Interviewer: The target is a DUF7684 family protein from Parvularcula marina: MDQLEYFHLPPGGTPPELSCQQPFAAVVVIKADISAEWRRSVSRWLVQSGCLYMMAWGTESSAWDDSVDHANLEAFDYDEIPDEHLVMTTWHDNEPLEDVLWFATNSLEHPVRKIARLILIDISTQERRIEIMNSIARSAD

The starting binder is this nanobody, numbered sequentially along its chain: QVQLVESGGGLVQAGGSLRLSCAASGFTISIYKMAWYRQAPGKEREWVAAIKGFTGRTKYADSVKGRFTISRDNAKNTVYLQMNSLKPEDTAVYYCYVLARKEYWGQGTQVTVSA

The two are predicted to dock like this:
Amino acid sequence: MDQLEYFHLPPGGTPPELSCQQPFAAVVVIKADISAEWRRSVSRWLVQSGCLYMMAWGTESSAWDDSVDHANLEAFDYDEIPDEHLVMTTWHDNEPLEDVLWFATNSLEHPVRKIARLILIDISTQERRIEIMNSIARSAD
Amino acid sequence: QVQLVESGGGLVQAGGSLRLSCAASGFTISIYKMAWYRQAPGKEREWVAAIKGFTGRTKYADSVKGRFTISRDNAKNTVYLQMNSLKPEDTAVYYCYVLARKEYWGQGTQVTVSA
């Protein structure tokens, strides 16, 4: 868990500034009602910031999967996406968050890039850093 | 070179079943999002079902939930659409789709459901 970076993003909020330019994977945890427009803006931010793997968990997780796919295509005018910019996406809606994080730390594969950085984006009205990090760390063994 | 080849279409009576196949080459289906779309005469192409690569998660349009099942066989690099309890409004050309480096489409297979 020391290598997992946590960010709280309130609904409608401004995405954080990431301190590093390297490619990353993102676990997007959604525990709030989200407008389609804001979801699209966050998806564009993920693609533009160097996300290569997005795993959505929570409310309307499959819509987040679709939104990031759309943002990836949009970034290249719906032409061929270069392999090194292809964003892999998944959604998860009937399993514990712990299983998603296990997948993120043990099973991620990208066709052409190594992904060394993992972030968690907690989309909720109330920050839950300690709760999320504690409950997940013990189940990942 | 990416290729998608659909098969299994045909004529069936209402209430019947068909299984469509989409054989893929030029990429590994276990990584990418694959889907089925359909287009009825005079209508726009509409999404039917999707399966996400490595997780195997599935999603369905409301009009087909409970009747259609998307599945895959990674060893054969093939995606399937099991269509049960078919209705005349399911009549369409069915297209296989993959989102890999870009959107790729198969040539389609005709499904006709008679009353």

Designer: All structures and binding changes here are computational predictions, not measurements.

Interviewer: Is F54Y predicted to improve binding, or is it a liability?

Designer: Neither; it looks neutral, so the starting design remains the running best. Phe54, in the binder's CDR2 loop, only grazes the target's Tyr53. Tyrosine rests against target Tyr53, Met88, Phe103 and Glu109 and hydrogen-bonds to the Glu109 backbone, yet the added contact brings no computed benefit.

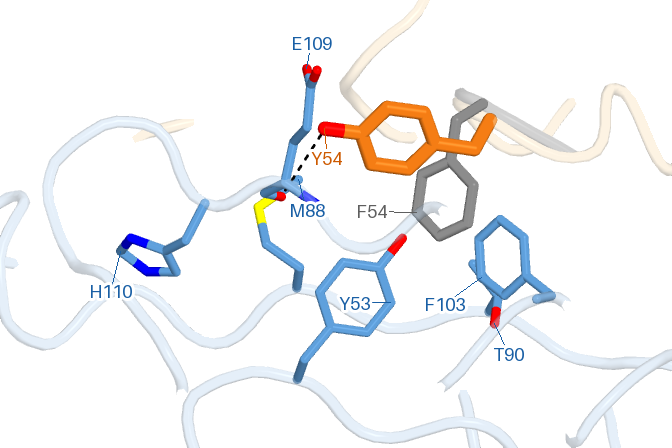
F54Y, with the old side chain gray, the new one orange and target residues blue, including Tyr53, Phe103 and Glu109. Dashes in these pictures mark polar contacts in a single prediction; the text follows the consensus of the predictions, so the two can differ.

Interviewer: Does K33S push the predicted affinity up or down?

Designer: Down, so lysine stays. Lys33 in CDR1 forms salt bridges with Asp65, Asp66 and Asp69 on a target helix. Serine is short and uncharged, so it probably cannot serve that acidic cluster, though this mutant's placement is too uncertain to show its contacts.

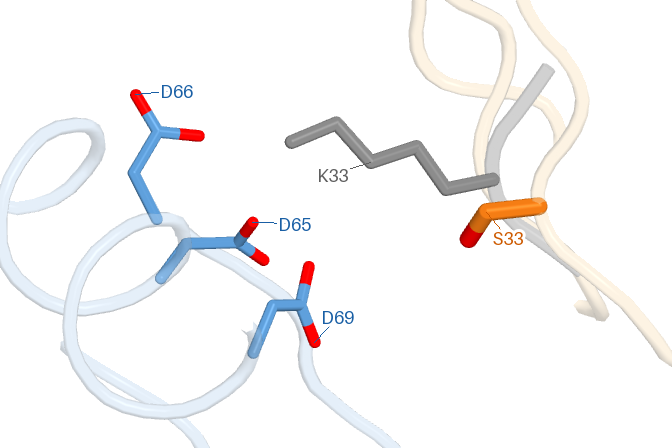
K33S beside target Asp65, Asp66 and Asp69.

Interviewer: Is the R57N mutant likely to gain or lose affinity?

Designer: Likely to gain, and it becomes the running best. Arg57 in CDR2 lies against the target's Trp91 and pairs with its Glu95. Asparagine gives up the salt bridge but keeps the Trp91 contact and hydrogen-bonds to that residue's backbone. A short amide may suit this strand better than a long, flexible charged group.

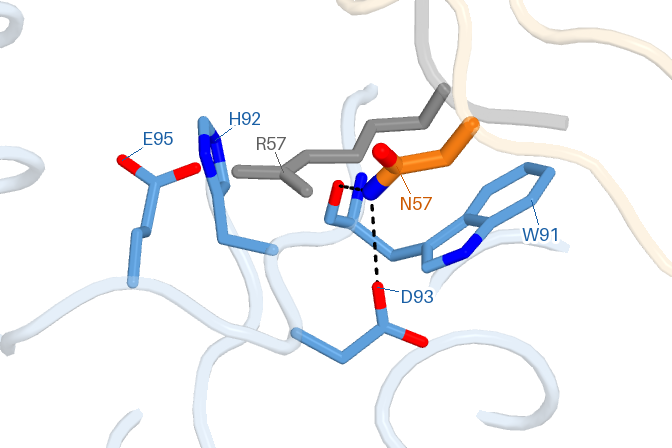
R57N beside target Trp91, His92, Asp93 and Glu95.

Interviewer: Does A100V sacrifice binding strength?

Designer: Yes, predicted strength falls, and alanine stays. Either side chain at this CDR3 position only brushes the target's Leu86. Elsewhere, binder Lys52 loses its salt bridge to target Asp69, while binder Lys33 gains contact with target Trp91. The cost may therefore be indirect.

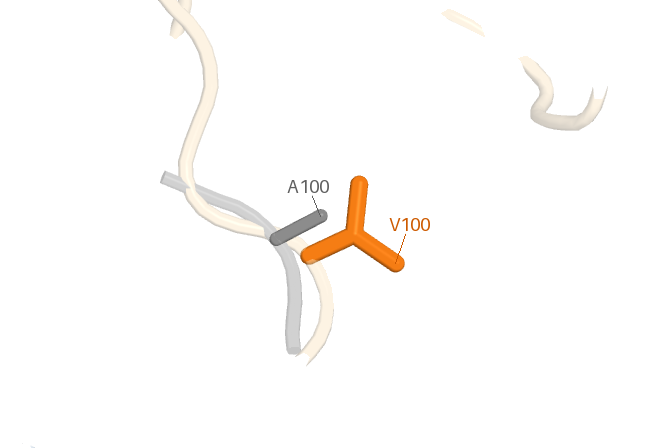
A100V, with no target residue near enough to draw.

Interviewer: Does I31K reduce the binder's affinity?

Designer: No, modelled affinity seems steady, and the running best is unchanged. Ile31 in CDR1 makes only glancing contact with the target's Met88, and lysine finds no lasting partner, so there appears to be little at stake.

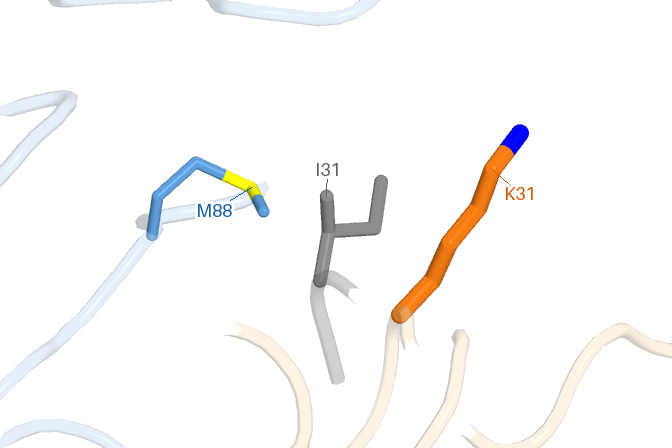
I31K beside target Met88.

Interviewer: Might the mutant with K33R and K59F be expected to bind more poorly?

Designer: Yes, far poorer binding is expected, and neither is kept. Binder Lys33 engages the target's aspartate cluster, while Lys59 in CDR2 pairs with target Asp66 and leans on Ser62 and Trp91. Arginine reshapes one positive group and phenylalanine removes the other. The mutant has no reliable modelled placement, and the blame cannot be divided between the replacements.

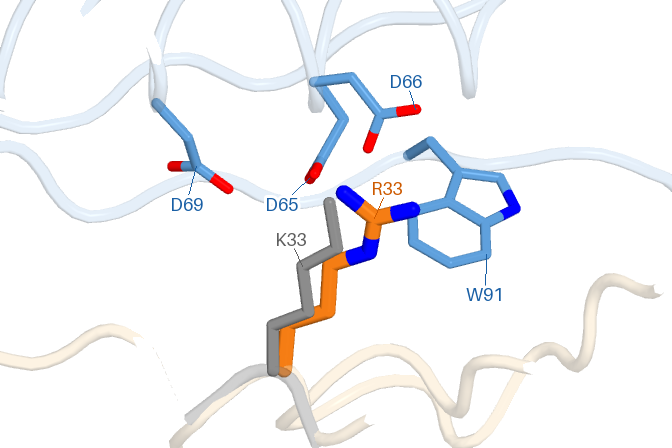
K33R, laid onto the earlier design's pose, beside target Asp65, Asp66, Asp69 and Trp91.

Interviewer: Does F54Q improve binding, or is it a liability?

Designer: It improves predicted binding greatly and joins the running best. Binder Phe54 sits against the target's Phe103 at this point. Glutamine keeps that contact, adds target Tyr53, Leu108 and Glu109, and hydrogen-bonds to Tyr53 and the backbones of Ser107 and Glu109. Its amide can both donate and accept hydrogen bonds, which plausibly suits these polar groups. Elsewhere, binder Ile31 reaches target Glu109, while binder Lys33 and Lys52 lose their links to target Asp65 and the Thr89 backbone, respectively.

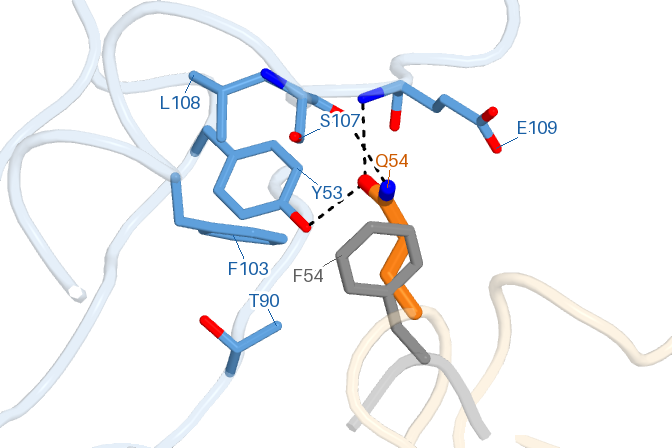
F54Q beside target Tyr53, Phe103, Ser107, Leu108 and Glu109.

Interviewer: In your view, does K52N move affinity up or down?

Designer: Up, by prediction, so it is carried forward. Lys52 in CDR2 forms salt bridges with target Asp65 and Asp69 and a hydrogen bond with Thr89. Asparagine leaves the aspartates, bonds to the Thr89 backbone and stays against Trp91. Binder Lys33 regains target Asp65 and touches Trp91, though binder Gln54 loses its bond to target Ser107. Perhaps the lysines were competing for the same acidic patch.

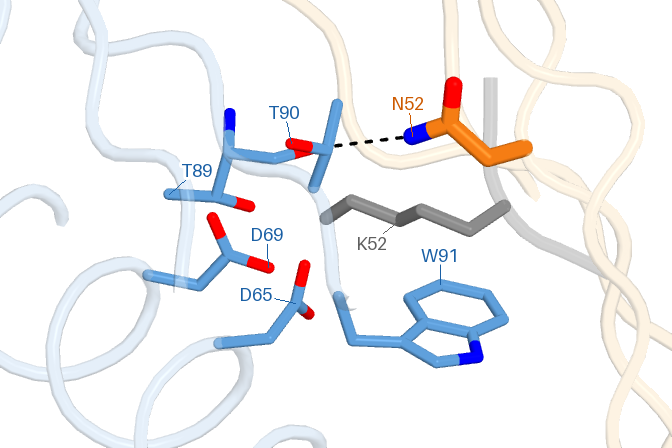
K52N beside target Asp65, Asp69, Thr89 and Trp91.

Interviewer: Assess whether K102R is likely to gain or lose affinity.

Designer: Likely neither; predicted affinity holds, and the running best stands. Lys102 in CDR3 skims the target's Asp79 and Glu80, whereas arginine forms a salt bridge with Glu80. Such pairs often yield little when water competes for the charges, which may apply here.

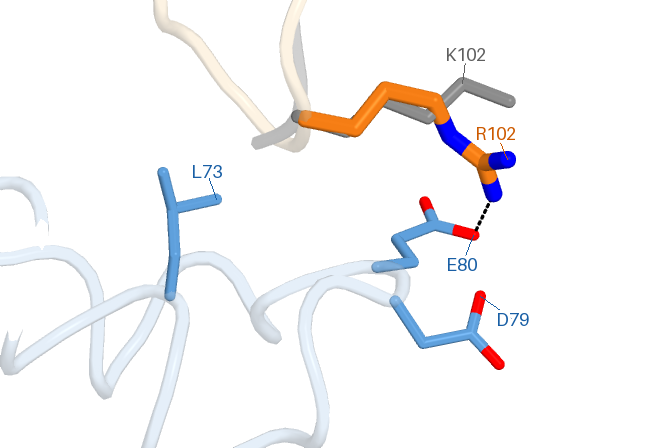
K102R beside target Leu73, Asp79 and Glu80.

Interviewer: Do Q54R and R101V together sacrifice binding strength?

Designer: Yes, the predicted loss is large, and both are dropped. At binder position 54, arginine keeps the bond to the target's Glu109 backbone but loses Tyr53. In CDR3, Val101 keeps the backbone-to-backbone bond with target Ile81 but cannot make Arg101's salt bridges to target Glu80 and Asp83. Either loss could matter, and this mutant does not separate them.

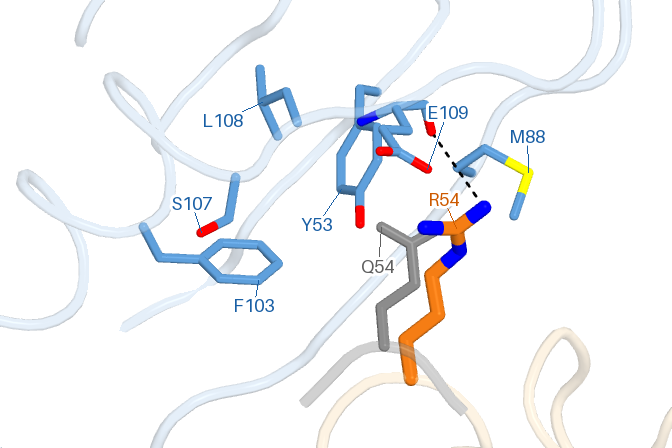
Q54R beside target Tyr53, Phe103, Ser107 and Glu109.

Interviewer: Does combining A100V with K102R reduce affinity?

Designer: No, computed affinity seems steady, and the pair is not adopted. Binder Val100, like alanine, hardly reaches target Leu86, while binder Arg102 settles against target Glu80 more than lysine does. Arginine might offset the valine's earlier cost, but the running best has also changed since then.

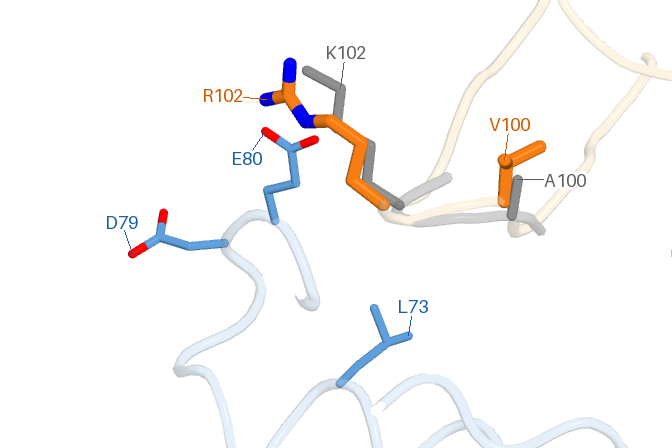
K102R and A100V, with target Leu73, Asp79 and Glu80.

Interviewer: Might the Q54N mutant bind more poorly?

Designer: Yes, poorer binding is expected, so the binder keeps Gln54. Asparagine offers the same amide on a shorter arm. It still bonds to target Tyr53 and touches Phe103, but loses the Glu109 backbone. Glutamine's advantage seems to be bonding to Tyr53 and Glu109 at once, since tyrosine and arginine here bond only to the latter.

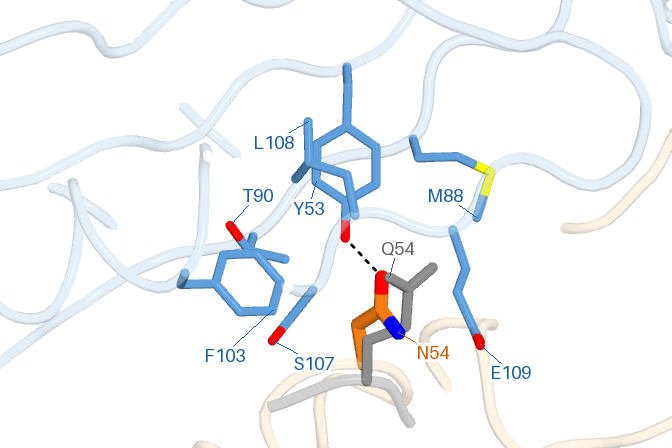
Q54N beside target Tyr53, Phe103 and Glu109.

Interviewer: Is K59S an improvement or a liability?

Designer: A severe liability for predicted binding, so lysine stays. Serine still touches the target's Trp91 but loses the Ser62 contact and the salt bridge to Asp66. Contact with target Glu80 also shifts from binder Arg101 to Lys102. I infer that position 59 needs reach and positive charge, which also fits the mutant containing K59F.

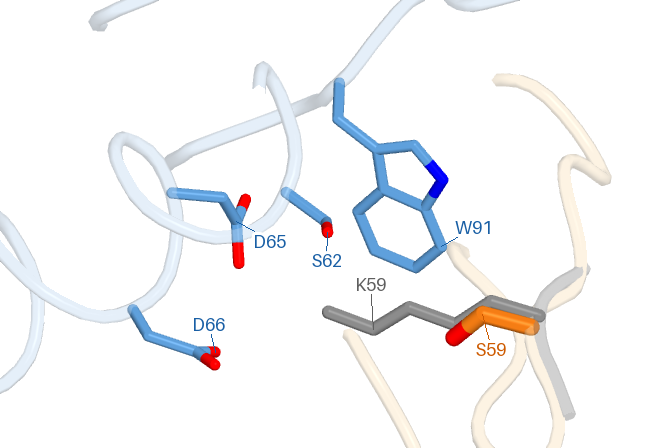
K59S beside target Ser62, Asp65, Asp66 and Trp91.

Interviewer: Which way does N57R push affinity?

Designer: Down, in the prediction, so the binder retains Asn57. Restoring arginine recovers the salt bridge to target Glu95 and adds a bond to the Asp93 backbone, but forfeits the one to the Trp91 backbone. Binder Arg101 also loses some contact with target Glu80. Both directions of this swap suggest that the Trp91 bond is the more valuable.

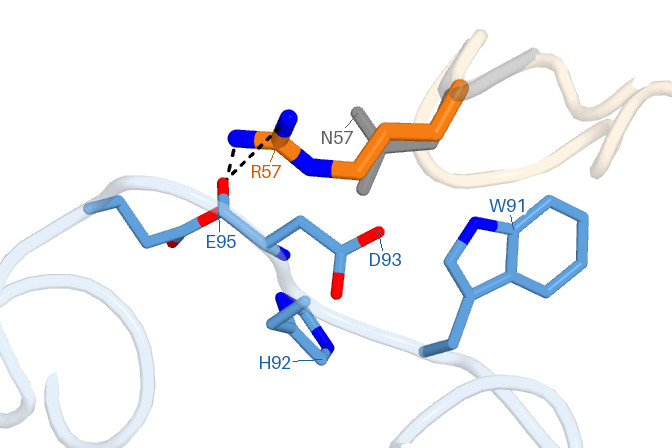
N57R beside target Trp91, His92, Asp93 and Glu95.

Interviewer: Is the mutant with I29V and K102R likely to gain or lose affinity?

Designer: It is predicted to gain, and both enter the running best. Neither isoleucine nor valine at CDR1 position 29 holds a target contact, and binder Arg102 only grazes target Leu73, Asp79 and Glu80. K102R alone looks neutral, which points to I29V or the combination, but the contacts do not explain the gain.

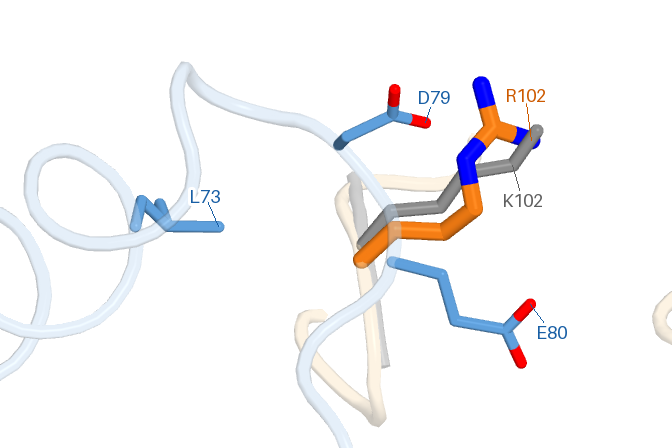
K102R with target Leu73, Asp79 and Glu80.

Interviewer: Does R101K reduce affinity?

Designer: No, predicted affinity is about level, and the binder keeps Arg101. Lysine preserves the backbone bond with target Ile81 and the salt bridge to Asp83, while also pairing with Glu80 and touching Leu86. Either positive side chain appears to suit this acidic loop.

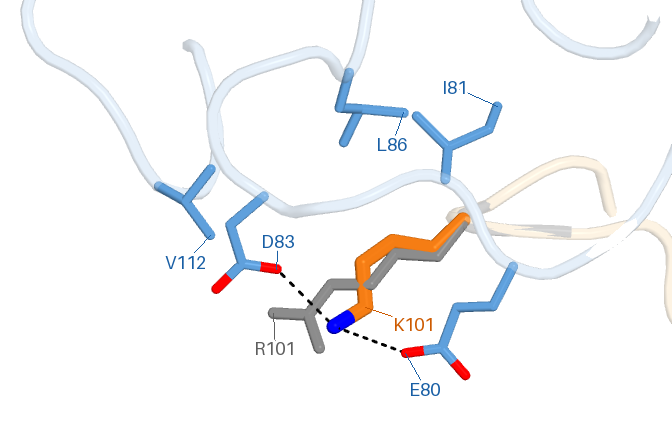
R101K beside target Glu80, Ile81, Asp83 and Leu86.

Interviewer: Which design comes out best overall?

Designer: The one carrying I29V, K52N, F54Q, R57N and K102R. It has a confidently modelled interface and is predicted to bind far better than the start: QVQLVESGGGLVQAGGSLRLSCAASGFTVSIYKMAWYRQAPGKEREWVAAINGQTGNTKYADSVKGRFTISRDNAKNTVYLQMNSLKPEDTAVYYCYVLARREYWGQGTQVTVSA

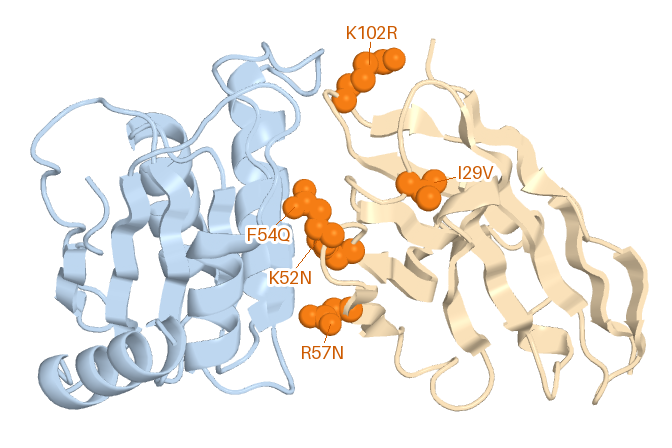
The whole final complex, with the target pale blue, the binder pale orange and side chains that differ from the start as orange spheres.

Interviewer: What does this target want from a binder?

Designer: The predictions favor lysines at binder positions 33 and 59, facing the target's helix at Asp65, Asp66 and Asp69, and arginine or lysine at 101, facing its loop at Glu80 and Asp83. Where the target offers backbone to bond with, they favor neutral amides: binder Asn52 for target Thr89, binder Asn57 for target Trp91, and binder Gln54, long enough to span target Tyr53 and Glu109. Val29 with Arg102 is also favored, for unclear reasons.

They argue against putting serine in place of either lysine, shortening Gln54, or restoring long positive side chains at 52 and 57 for the sake of their salt bridges.